Target, a glutaredoxin family protein from Candidatus Zymogenus saltonus (possibly one domain of it): MGKSKVVIYTTPTCPYCNRVREFFKDSGIDFTDYDVTKEERALAEMRKLTENGERVPVINIGGEIIIGFDESRIEGALKKYGEEG

Starting binder, an antibody Fv with a VH and a VL chain, each numbered sequentially: VH: QVHLVQSGSELKKPGASVKVSCKASGYIFTGSYIKWVRQAPGQGLEWMGWIAVGDGEPAYAQGFTGRFVFSLDTSVDTAFLEISSLKTEDTGIYYCATDYNTDPGTVIIGGGRFSVWGRGTLVTVSS VL: QSVLTQPPSASGTPGQSVNISCSGSSSNIGSDFVYWYQQLPGTAPKLLIYRNNQRASGVPDRFSGSKSDTSASLAISGLRSEDEADYYCATYLILDAEQLFGGGTKLTVL

Structure prediction before any mutation:
């Protein structure tokens, strides 16, 4: 089982972050979840990826950055990421 | 249009309780927080904490972890602040606020922005 | 004592410019976004500036914000009598989950 190339930047109480977690769990997608309120490196990385954005969740699927729970964009990125390999 | 309608003024004696309501209109519950701010007479703004709309998880500022309770009733899009064992130093205006967010599927991290404020609820505690 | 220090008062005459300072540290102002709120007498606060220097919707361009590593400033040009209000700087320390408000500055217009 290799390391996931799906990374999310979240907070513990964010409702849309919970929906992203549930979506990936239900879809069987391995992912790394960074709590930006606990990890300075994760917060800095998220700000860099989003040009100092202040919104969560931030979802990185194989280099494609998706801001917010956008199910159709997430599904499209997962499909594209699975085809490249 | 997002706006917050707060309940009316309260006059209470020390030792009583009060429950302030904050009714949201619009789509504020699509991933925002309700934040509470106190302003004592002639004083500045004091952050009390927030409650996350969705799972209802409150977070309290230091100094507000005891007698202060945040809650929600999502069936009527309303947040509540309850203060028990009232003291005269609890006298002040209590504001609710939220961070209006037009970006679908996101929240703004924590208490970063107070975009929409209620008009405030005056709570007077005197013997 | 507020962690973010503002002068308790400021003044100017109509048409002048005024700056309201907000002193903090690299661990708050230097690390996180600065916001400014206006509170007109007898009213709730209103967002003026977010993300250091972005004006909220409907805020005239004579209001501007800036910051350095340890301080922030709200500049008001073309001062008008309706600008007479209390002004608060603020920042949210994401890693500490802590909202900071400055002590407020009462702006008097002649």

The structures here are computed, and so is every change in binding: these are predictions, not measurements.

## VH p.Gly105Ile

Is the VH p.Gly105Ile variant predicted to be the better binder here? Gly105 sits in CDR-H3 and has no side chain to offer; its backbone hydrogen-bonds with the backbone of target Phe69.

Prediction: No, predicted worse. Ile105 keeps that bond and adds packing against target Gly68, Phe69 and Asp70. Meanwhile, neighbouring VH Asp103 loses its salt bridge and packing with target Arg55. Losing that charge pair may outweigh the added greasy contact. The starting design remains the running best.

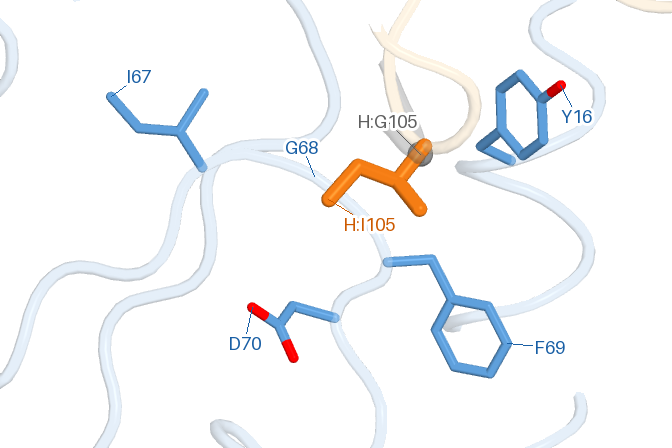
Close-up of VH p.Gly105Ile, with the old side chain in gray, the new one in orange and target residues Tyr16, Ile67, Gly68, Phe69 and Asp70 in blue. Each close-up shows one of several predicted models, with close polar atoms joined by dashes; the description keeps to bonds found in a majority of the models.

## VH p.Val107Gln

Is the predicted effect of VH p.Val107Gln on affinity positive, negative, or null? Val107, also in CDR-H3, packs against target Cys14 and pairs backbone to backbone with target Val56.

Prediction: Null. Gln107 keeps both contacts, which fits a result of about equal predicted affinity. A polar side chain of moderate size seems tolerable here. The running best does not change.

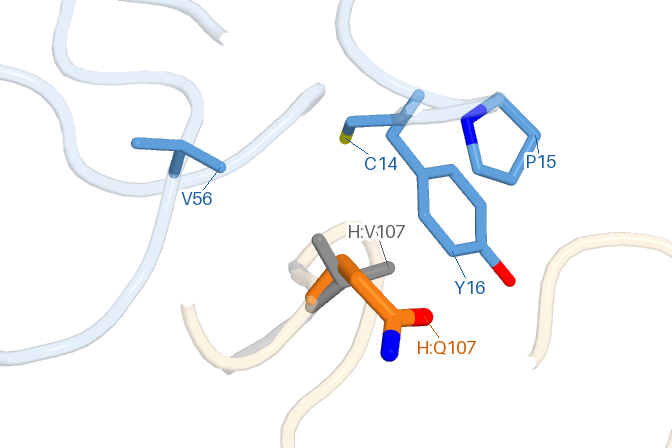
Close-up of VH p.Val107Gln with target residues Cys14, Pro15, Tyr16 and Val56.

## VL p.Ala97Gln

If we make VL p.Ala97Gln, do we lose affinity? Ala97 lies in CDR-L3 and has no steady contact with the target.

Prediction: No, we are expected to gain it. Gln97 now packs against target Thr37, and VH Thr106 picks up a hydrogen bond to target Arg55. The longer side chain probably helps by reaching a surface that alanine cannot. This substitution is carried forward into the running best.

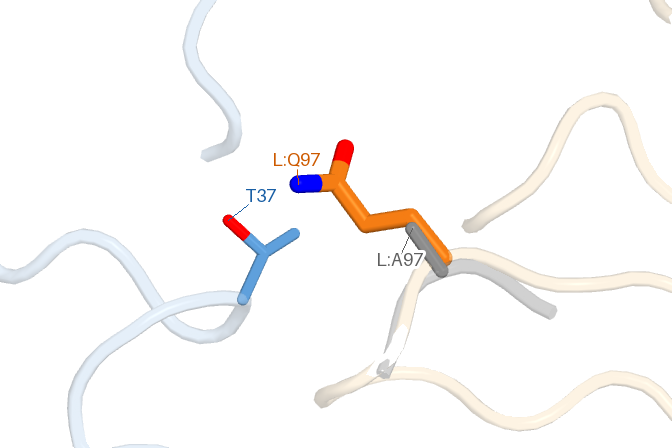
Close-up of VL p.Ala97Gln with target residue Thr37.

## VH p.Asp103Asn/p.Arg113His with VL p.Arg51Gln/p.Leu95Phe

Does this four-part variant give the binder better predicted affinity than the running best has? In CDR-H3, Asp103 packs on and forms a salt bridge with target Arg55, while Arg113 forms one with target Glu54. In CDR-L2, Arg51 also pairs with Glu54 and hydrogen-bonds to the backbone of target Asn52. In CDR-L3, Leu95 packs on target Thr37, Glu40 and Leu43.

Prediction: No, poorer affinity. Phe95 touches more of the target, adding Lys38 and Glu39, but all three salt bridges are gone. Hydrogen bonds from His113 and Gln51 to Glu54 are probably weaker substitutes for full charges. The substitutions came together, so none can be blamed alone, and none is kept.

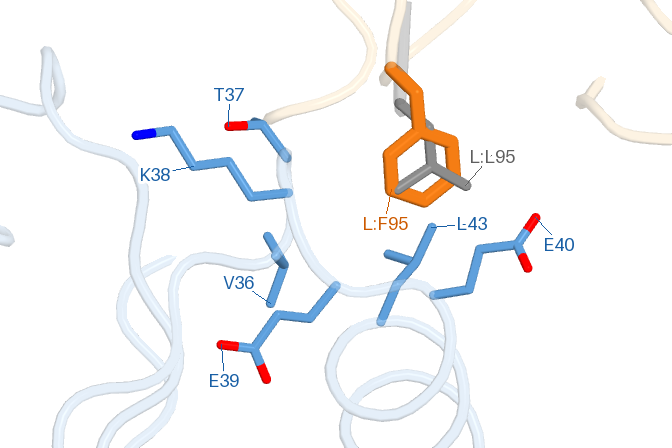
Close-up of VL p.Leu95Phe with target residues Val36, Thr37, Lys38, Glu39, Glu40 and Leu43.

## VH p.Thr106Lys with VL p.Ser31Pro/p.Asp32Pro/p.Leu95Met

Is this variant predicted to be the better binder? Thr106 hydrogen-bonds to target Arg55 and packs on it and Ile67. In CDR-L1, the backbone of Ser31 hydrogen-bonds to target Arg47, and Asp32 forms a salt bridge with the same arginine. Leu95 packs as before.

Prediction: No, predicted much worse. Both prolines make only glancing contact with Arg47, so its hydrogen bond and its charge partner disappear together. Lys106 also brings a positive charge towards Arg55, which is likely unfavourable. Met95 gains contacts that evidently do not compensate. The shares of blame cannot be separated, and the running best stands.

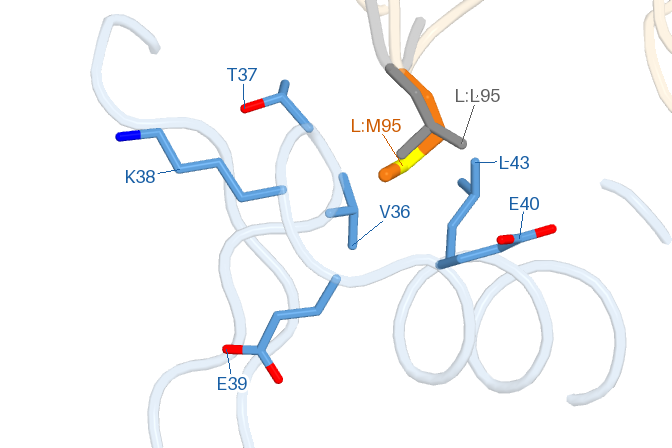
Close-up of VL p.Leu95Met with target residues Val36, Thr37, Lys38, Glu39, Glu40 and Leu43.

## VH p.Val107Tyr

Is the predicted effect of VH p.Val107Tyr positive, negative, or null? In the running best, Val107 packs on target Cys14 and Tyr16 and keeps its backbone pairing with Val56.

Prediction: Negative, and strongly so. Tyr107 retains the backbone pairing and the Cys14 contact, and swaps Tyr16 for Pro15. Around it, Thr106 loses its hydrogen bond to Arg55, Ile108 its packing on Glu54, and Ile109 its packing on Thr11. The large ring probably disturbs a loop that glutamine left alone. Val107 stays.

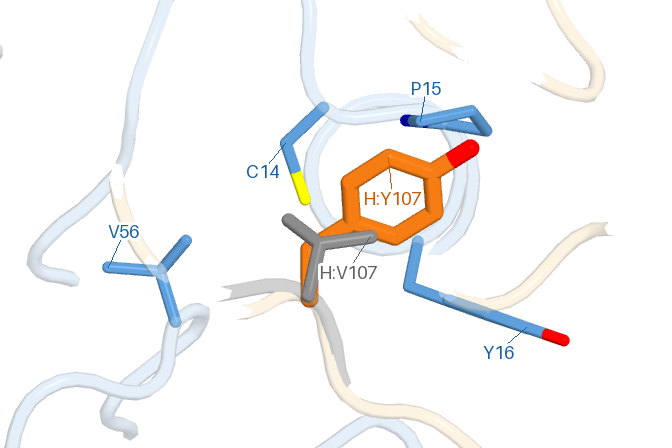
Close-up of VH p.Val107Tyr with target residues Cys14, Pro15, Tyr16 and Val56.

## VH p.Gly31Asp/p.Asp55Thr with VL p.Asp32Glu/p.Gln99Glu

If we make these four substitutions, do we lose affinity? Gly31 in CDR-H1 only brushes target Pro15 and Tyr16; Asp55 in CDR-H2 only brushes Thr13 and Asn18. VL Asp32 holds its salt bridge with Arg47, and VL Gln99 in CDR-L3 has no steady contact.

Prediction: No, we are expected to gain it. Asp31 hydrogen-bonds to and packs on Tyr16, Thr55 packs on Thr13, and Glu32 preserves the salt bridge. Glu99 still touches nothing steadily. The new contacts in CDR-H1 and CDR-H2 are a likely source of the gain, though no single substitution can claim it. All four join VL Gln97 in the running best.

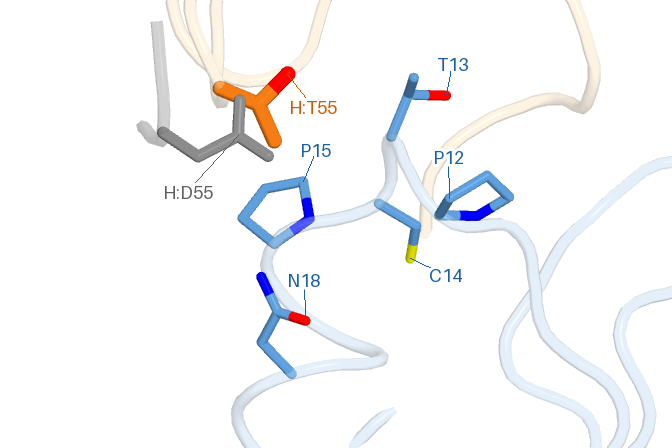
Close-up of VH p.Asp55Thr with target residues Pro12, Thr13, Cys14, Pro15 and Asn18.

## VH p.Glu57His

Does VH p.Glu57His give this binder better predicted affinity than the running best has? Glu57, in CDR-H2, packs on target Thr13.

Prediction: No, about equal affinity. His57 packs on Thr13 too, so the negative charge appears dispensable. VH Thr55 also gains a hydrogen bond to the Thr13 backbone and packing on Pro15; why this brings no predicted gain, the contacts do not say. Glu57 stays.

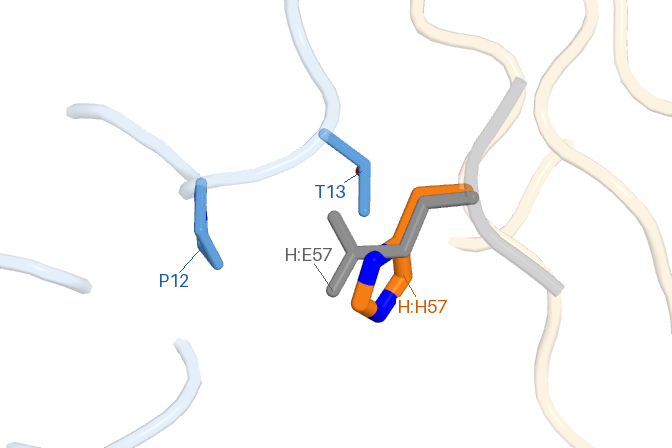
Close-up of VH p.Glu57His with target residues Pro12 and Thr13.

## VH p.Tyr33Trp

Is the VH p.Tyr33Trp variant predicted to be the better binder here? Tyr33, in CDR-H1, hydrogen-bonds to target Thr13.

Prediction: No, predicted comparable. Trp33 gives up the hydrogen bond and packs on Thr13 instead. One contact seems to pay for the other, as both side chains are large and aromatic. Tyr33 stays.

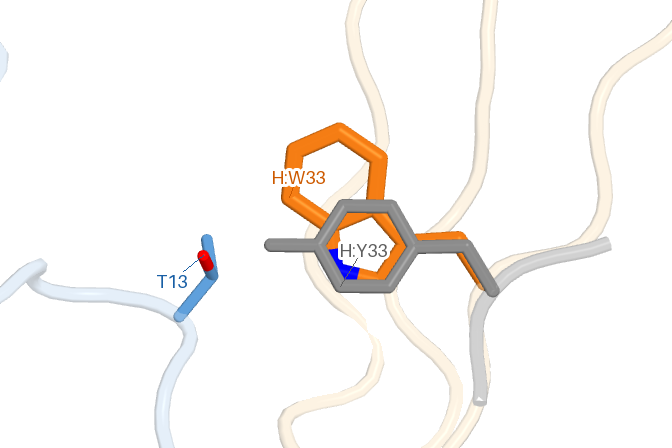
Close-up of VH p.Tyr33Trp with target residue Thr13.

## VL p.Ile94Trp

Is the predicted effect of VL p.Ile94Trp positive, negative, or null? Ile94, in CDR-L3, packs on target Thr37 and Leu43.

Prediction: Negative, by a wide margin. Trp94 reaches Val36 and Met46 and keeps Leu43, but leaves Thr37. Elsewhere, VH Trp50 and Glu57 lose Thr13, and VL Arg51 loses its salt bridge with Glu54. Tryptophan is probably too bulky for this spot. Ile94 stays.

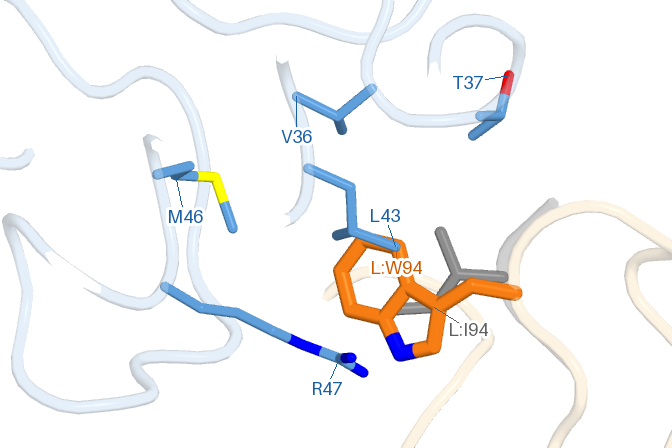
Close-up of VL p.Ile94Trp with target residues Val36, Thr37, Leu43, Met46 and Arg47.

## VH p.Thr55Phe/p.Glu57Asn/p.Ile109Arg with VL p.Gln97Asn

If we make this variant, do we lose affinity? Thr55 and Glu57 pack on target Thr13, and VL Gln97 packs on Thr37. Ile109, in CDR-H3, packs on Thr11, Met46, Glu54 and Val56 and pairs with the Glu54 backbone through its own.

Prediction: Yes, affinity is expected to fall steeply. Phe55 spreads over Thr13, Cys14, Pro15 and Asn18, but Asn57 and the shorter Asn97 touch nothing steadily. Arg109 abandons all its old contacts for Thr37. Putting a charge where a greasy side chain was buried against the target is a likely part of the loss, not a proven one. The running best stands.

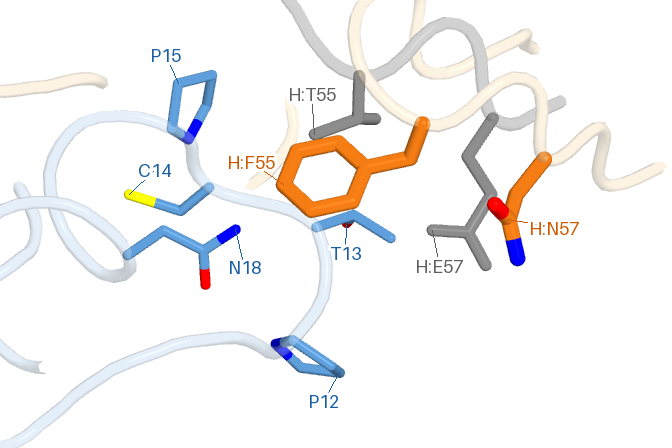
Close-up of VH p.Thr55Phe/p.Glu57Asn with target residues Pro12, Thr13, Cys14, Pro15 and Asn18.

## VH p.Asp31Leu/p.Tyr33Ser/p.Asp103Tyr/p.Thr106Val

Does this variant give better predicted affinity than the running best has? Asp31 hydrogen-bonds to and packs on target Tyr16, Tyr33 hydrogen-bonds to Thr13, Asp103 holds Arg55 by charge and packing, and Thr106 packs on Arg55 and Ile67.

Prediction: No, poorer affinity. Leu31, Tyr103 and Val106 all still pack, but Ser33 reaches nothing. Two hydrogen bonds and a salt bridge are lost, and packing alone probably does not replace them. Nothing is carried forward.

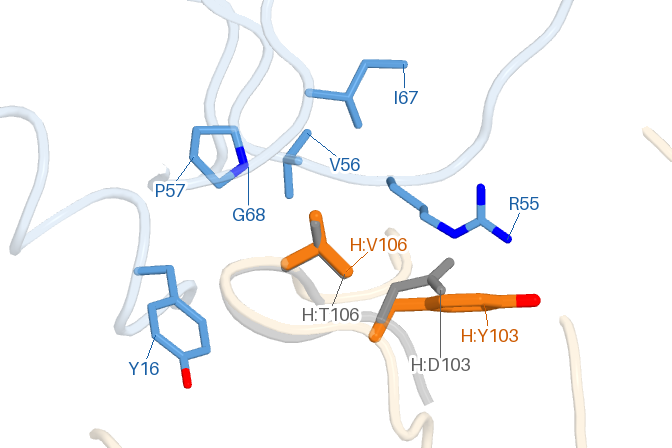
Close-up of VH p.Thr106Val/p.Asp103Tyr with target residues Tyr16, Arg55, Val56, Pro57, Ile67 and Gly68.

## VH p.Asp31Glu

Is the VH p.Asp31Glu variant predicted to be the better binder here? Asp31 has its hydrogen bond and packing on target Tyr16.

Prediction: No, predicted comparable. Glu31 makes the same two contacts with the same charge, which fits the tie; only Val107 loses its touch on Tyr16. Asp31 stays.

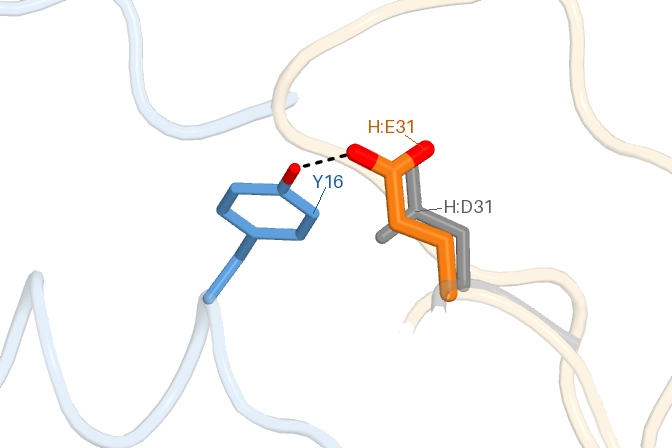
Close-up of VH p.Asp31Glu with target residue Tyr16.

## VH p.Asp31Asn/p.Tyr33Lys/p.Asp103Asn with VL p.Phe33Tyr

Is the predicted effect of this variant positive, negative, or null? The three VH residues contact Tyr16, Thr13 and Arg55 as before, and VL Phe33, in CDR-L1, packs on target Asn52 and Glu54.

Prediction: Negative, and large. Asn31 keeps only the hydrogen bond, Lys33 loses Thr13, Asn103 packs without a salt bridge, and Tyr33 in VL drops Asn52. The missing charge pair with Arg55 probably contributes, but the shares remain unknown. The running best holds.

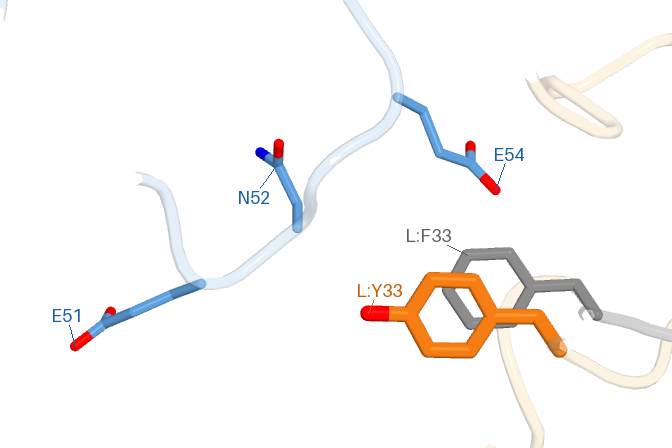
Close-up of VL p.Phe33Tyr with target residues Glu51, Asn52 and Glu54.

## VH p.Tyr33Gly/p.Gly54Thr/p.Gly105Asn with VL p.Arg51Gln

If we make this variant, do we lose affinity? Tyr33 bonds to Thr13, Gly54 in CDR-H2 barely meets Pro15, Gly105 pairs with the Phe69 backbone, and VL Arg51 holds Glu54 by charge and the Asn52 backbone by a hydrogen bond.

Prediction: Yes, affinity is expected to fall far. Thr54 gains a hydrogen bond to the Thr13 backbone, and Asn105 adds packing on Gly68 and Phe69. Against that, Gly33 touches nothing and Gln51 merely packs on Glu54. Losing an aromatic side chain and a charge pair probably costs more than the gains return. None is kept.

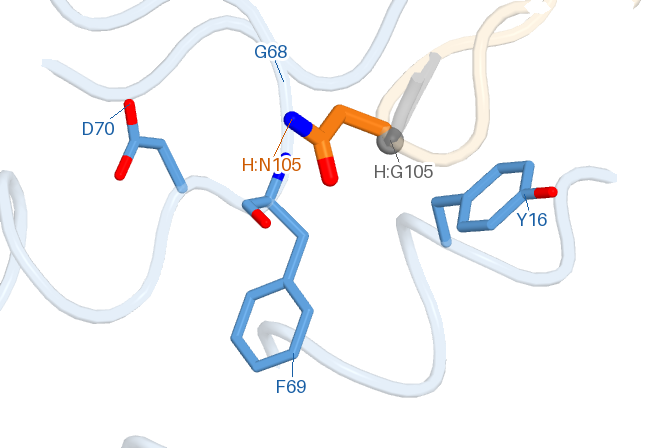
Close-up of VH p.Gly105Asn with target residues Tyr16, Gly68, Phe69 and Asp70.

## VH p.Asp31Asn/p.Ile108Leu/p.Ile109Leu with VL p.Glu32Phe

Does this variant give better predicted affinity than the running best has? Asp31 contacts Tyr16, Ile108 packs on Arg55, Ile109 makes its broad greasy contact, and VL Glu32 forms the salt bridge with Arg47.

Prediction: No, far poorer affinity. Asn31 keeps its contacts and Leu108 adds Glu54, but Leu109 loses Thr11 and Met46, and Phe32 packs on Arg47 without a charge to offer. That lost charge is a plausible contributor, inseparable from the rest. The running best stands.

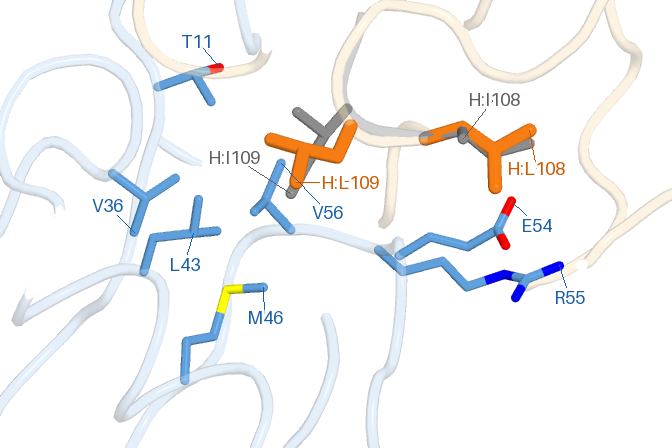
Close-up of VH p.Ile109Leu/p.Ile108Leu with target residues Thr11, Val36, Leu43, Met46, Glu54, Arg55 and Val56.

## VL p.Ser31Ala

Is the VL p.Ser31Ala variant predicted to be the better binder here? Ser31 meets target Arg47 through a backbone hydrogen bond.

Prediction: No, predicted comparable. Ala31 makes the same backbone bond, so the serine hydroxyl appears unnecessary. Ser31 stays.

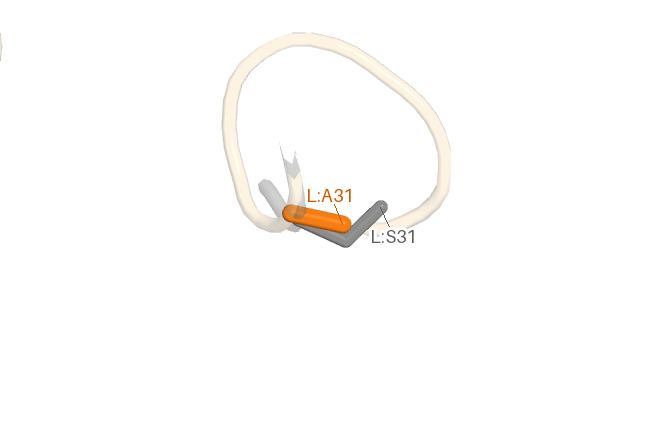
Close-up of VL p.Ser31Ala, where no target residue lies close enough to be drawn.

## The final design

Which design, then, is the overall best? It is the start plus VH p.Gly31Asp/p.Asp55Thr and VL p.Asp32Glu/p.Ala97Gln/p.Gln99Glu, and it is predicted to bind far better than the start.

Final binder, VH and VL: VH: QVHLVQSGSELKKPGASVKVSCKASGYIFTDSYIKWVRQAPGQGLEWMGWIAVGTGEPAYAQGFTGRFVFSLDTSVDTAFLEISSLKTEDTGIYYCATDYNTDPGTVIIGGGRFSVWGRGTLVTVSS VL: QSVLTQPPSASGTPGQSVNISCSGSSSNIGSEFVYWYQQLPGTAPKLLIYRNNQRASGVPDRFSGSKSDTSASLAISGLRSEDEADYYCATYLILDQEELFGGGTKLTVL

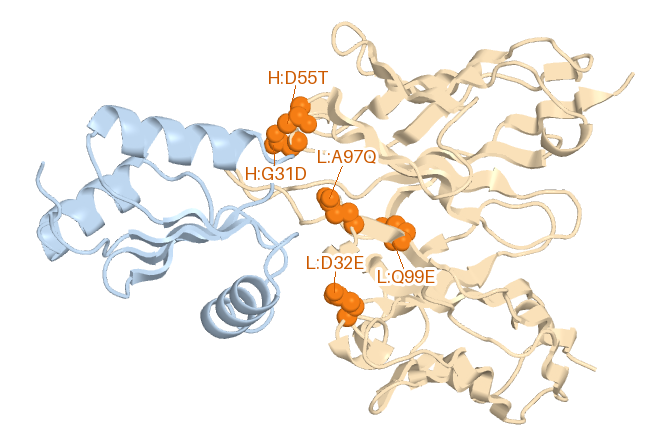
The whole final complex, with the target in pale blue, the binder in pale orange and the side chains that differ from the start as orange spheres.

## What this target wants from a binder

The predictions favor matching charge with charge. Target Arg55 and Arg47 call for acids, supplied by VH Asp103 and VL Glu32 (or Asp32), and target Glu54 calls for a base, VL Arg51. Every variant that removes one of these acids or Arg51 is predicted worse, though always alongside other changes.

Around target Thr13 and Tyr16, they favor an aromatic residue at VH 33, where Tyr and Trp tie, and an acid at VH 31, where Asp and Glu tie. A small Thr at VH 55 sits well in the best design, while VH 57 accepts Glu or His.

For the greasy contacts, keep Ile at VL 94 and probably at VH 109, and a modest side chain at VH 107. At VL 97, Gln is long enough to reach Thr37.

What should we avoid? Tryptophan at VL 94, tyrosine at VH 107 and isoleucine at VH 105 are each predicted to hurt on their own. Prolines at VL 31 and 32 are suspect, but were only tried together with other changes. And extra packing is no guarantee: several variants gain contacts yet are predicted to bind less well.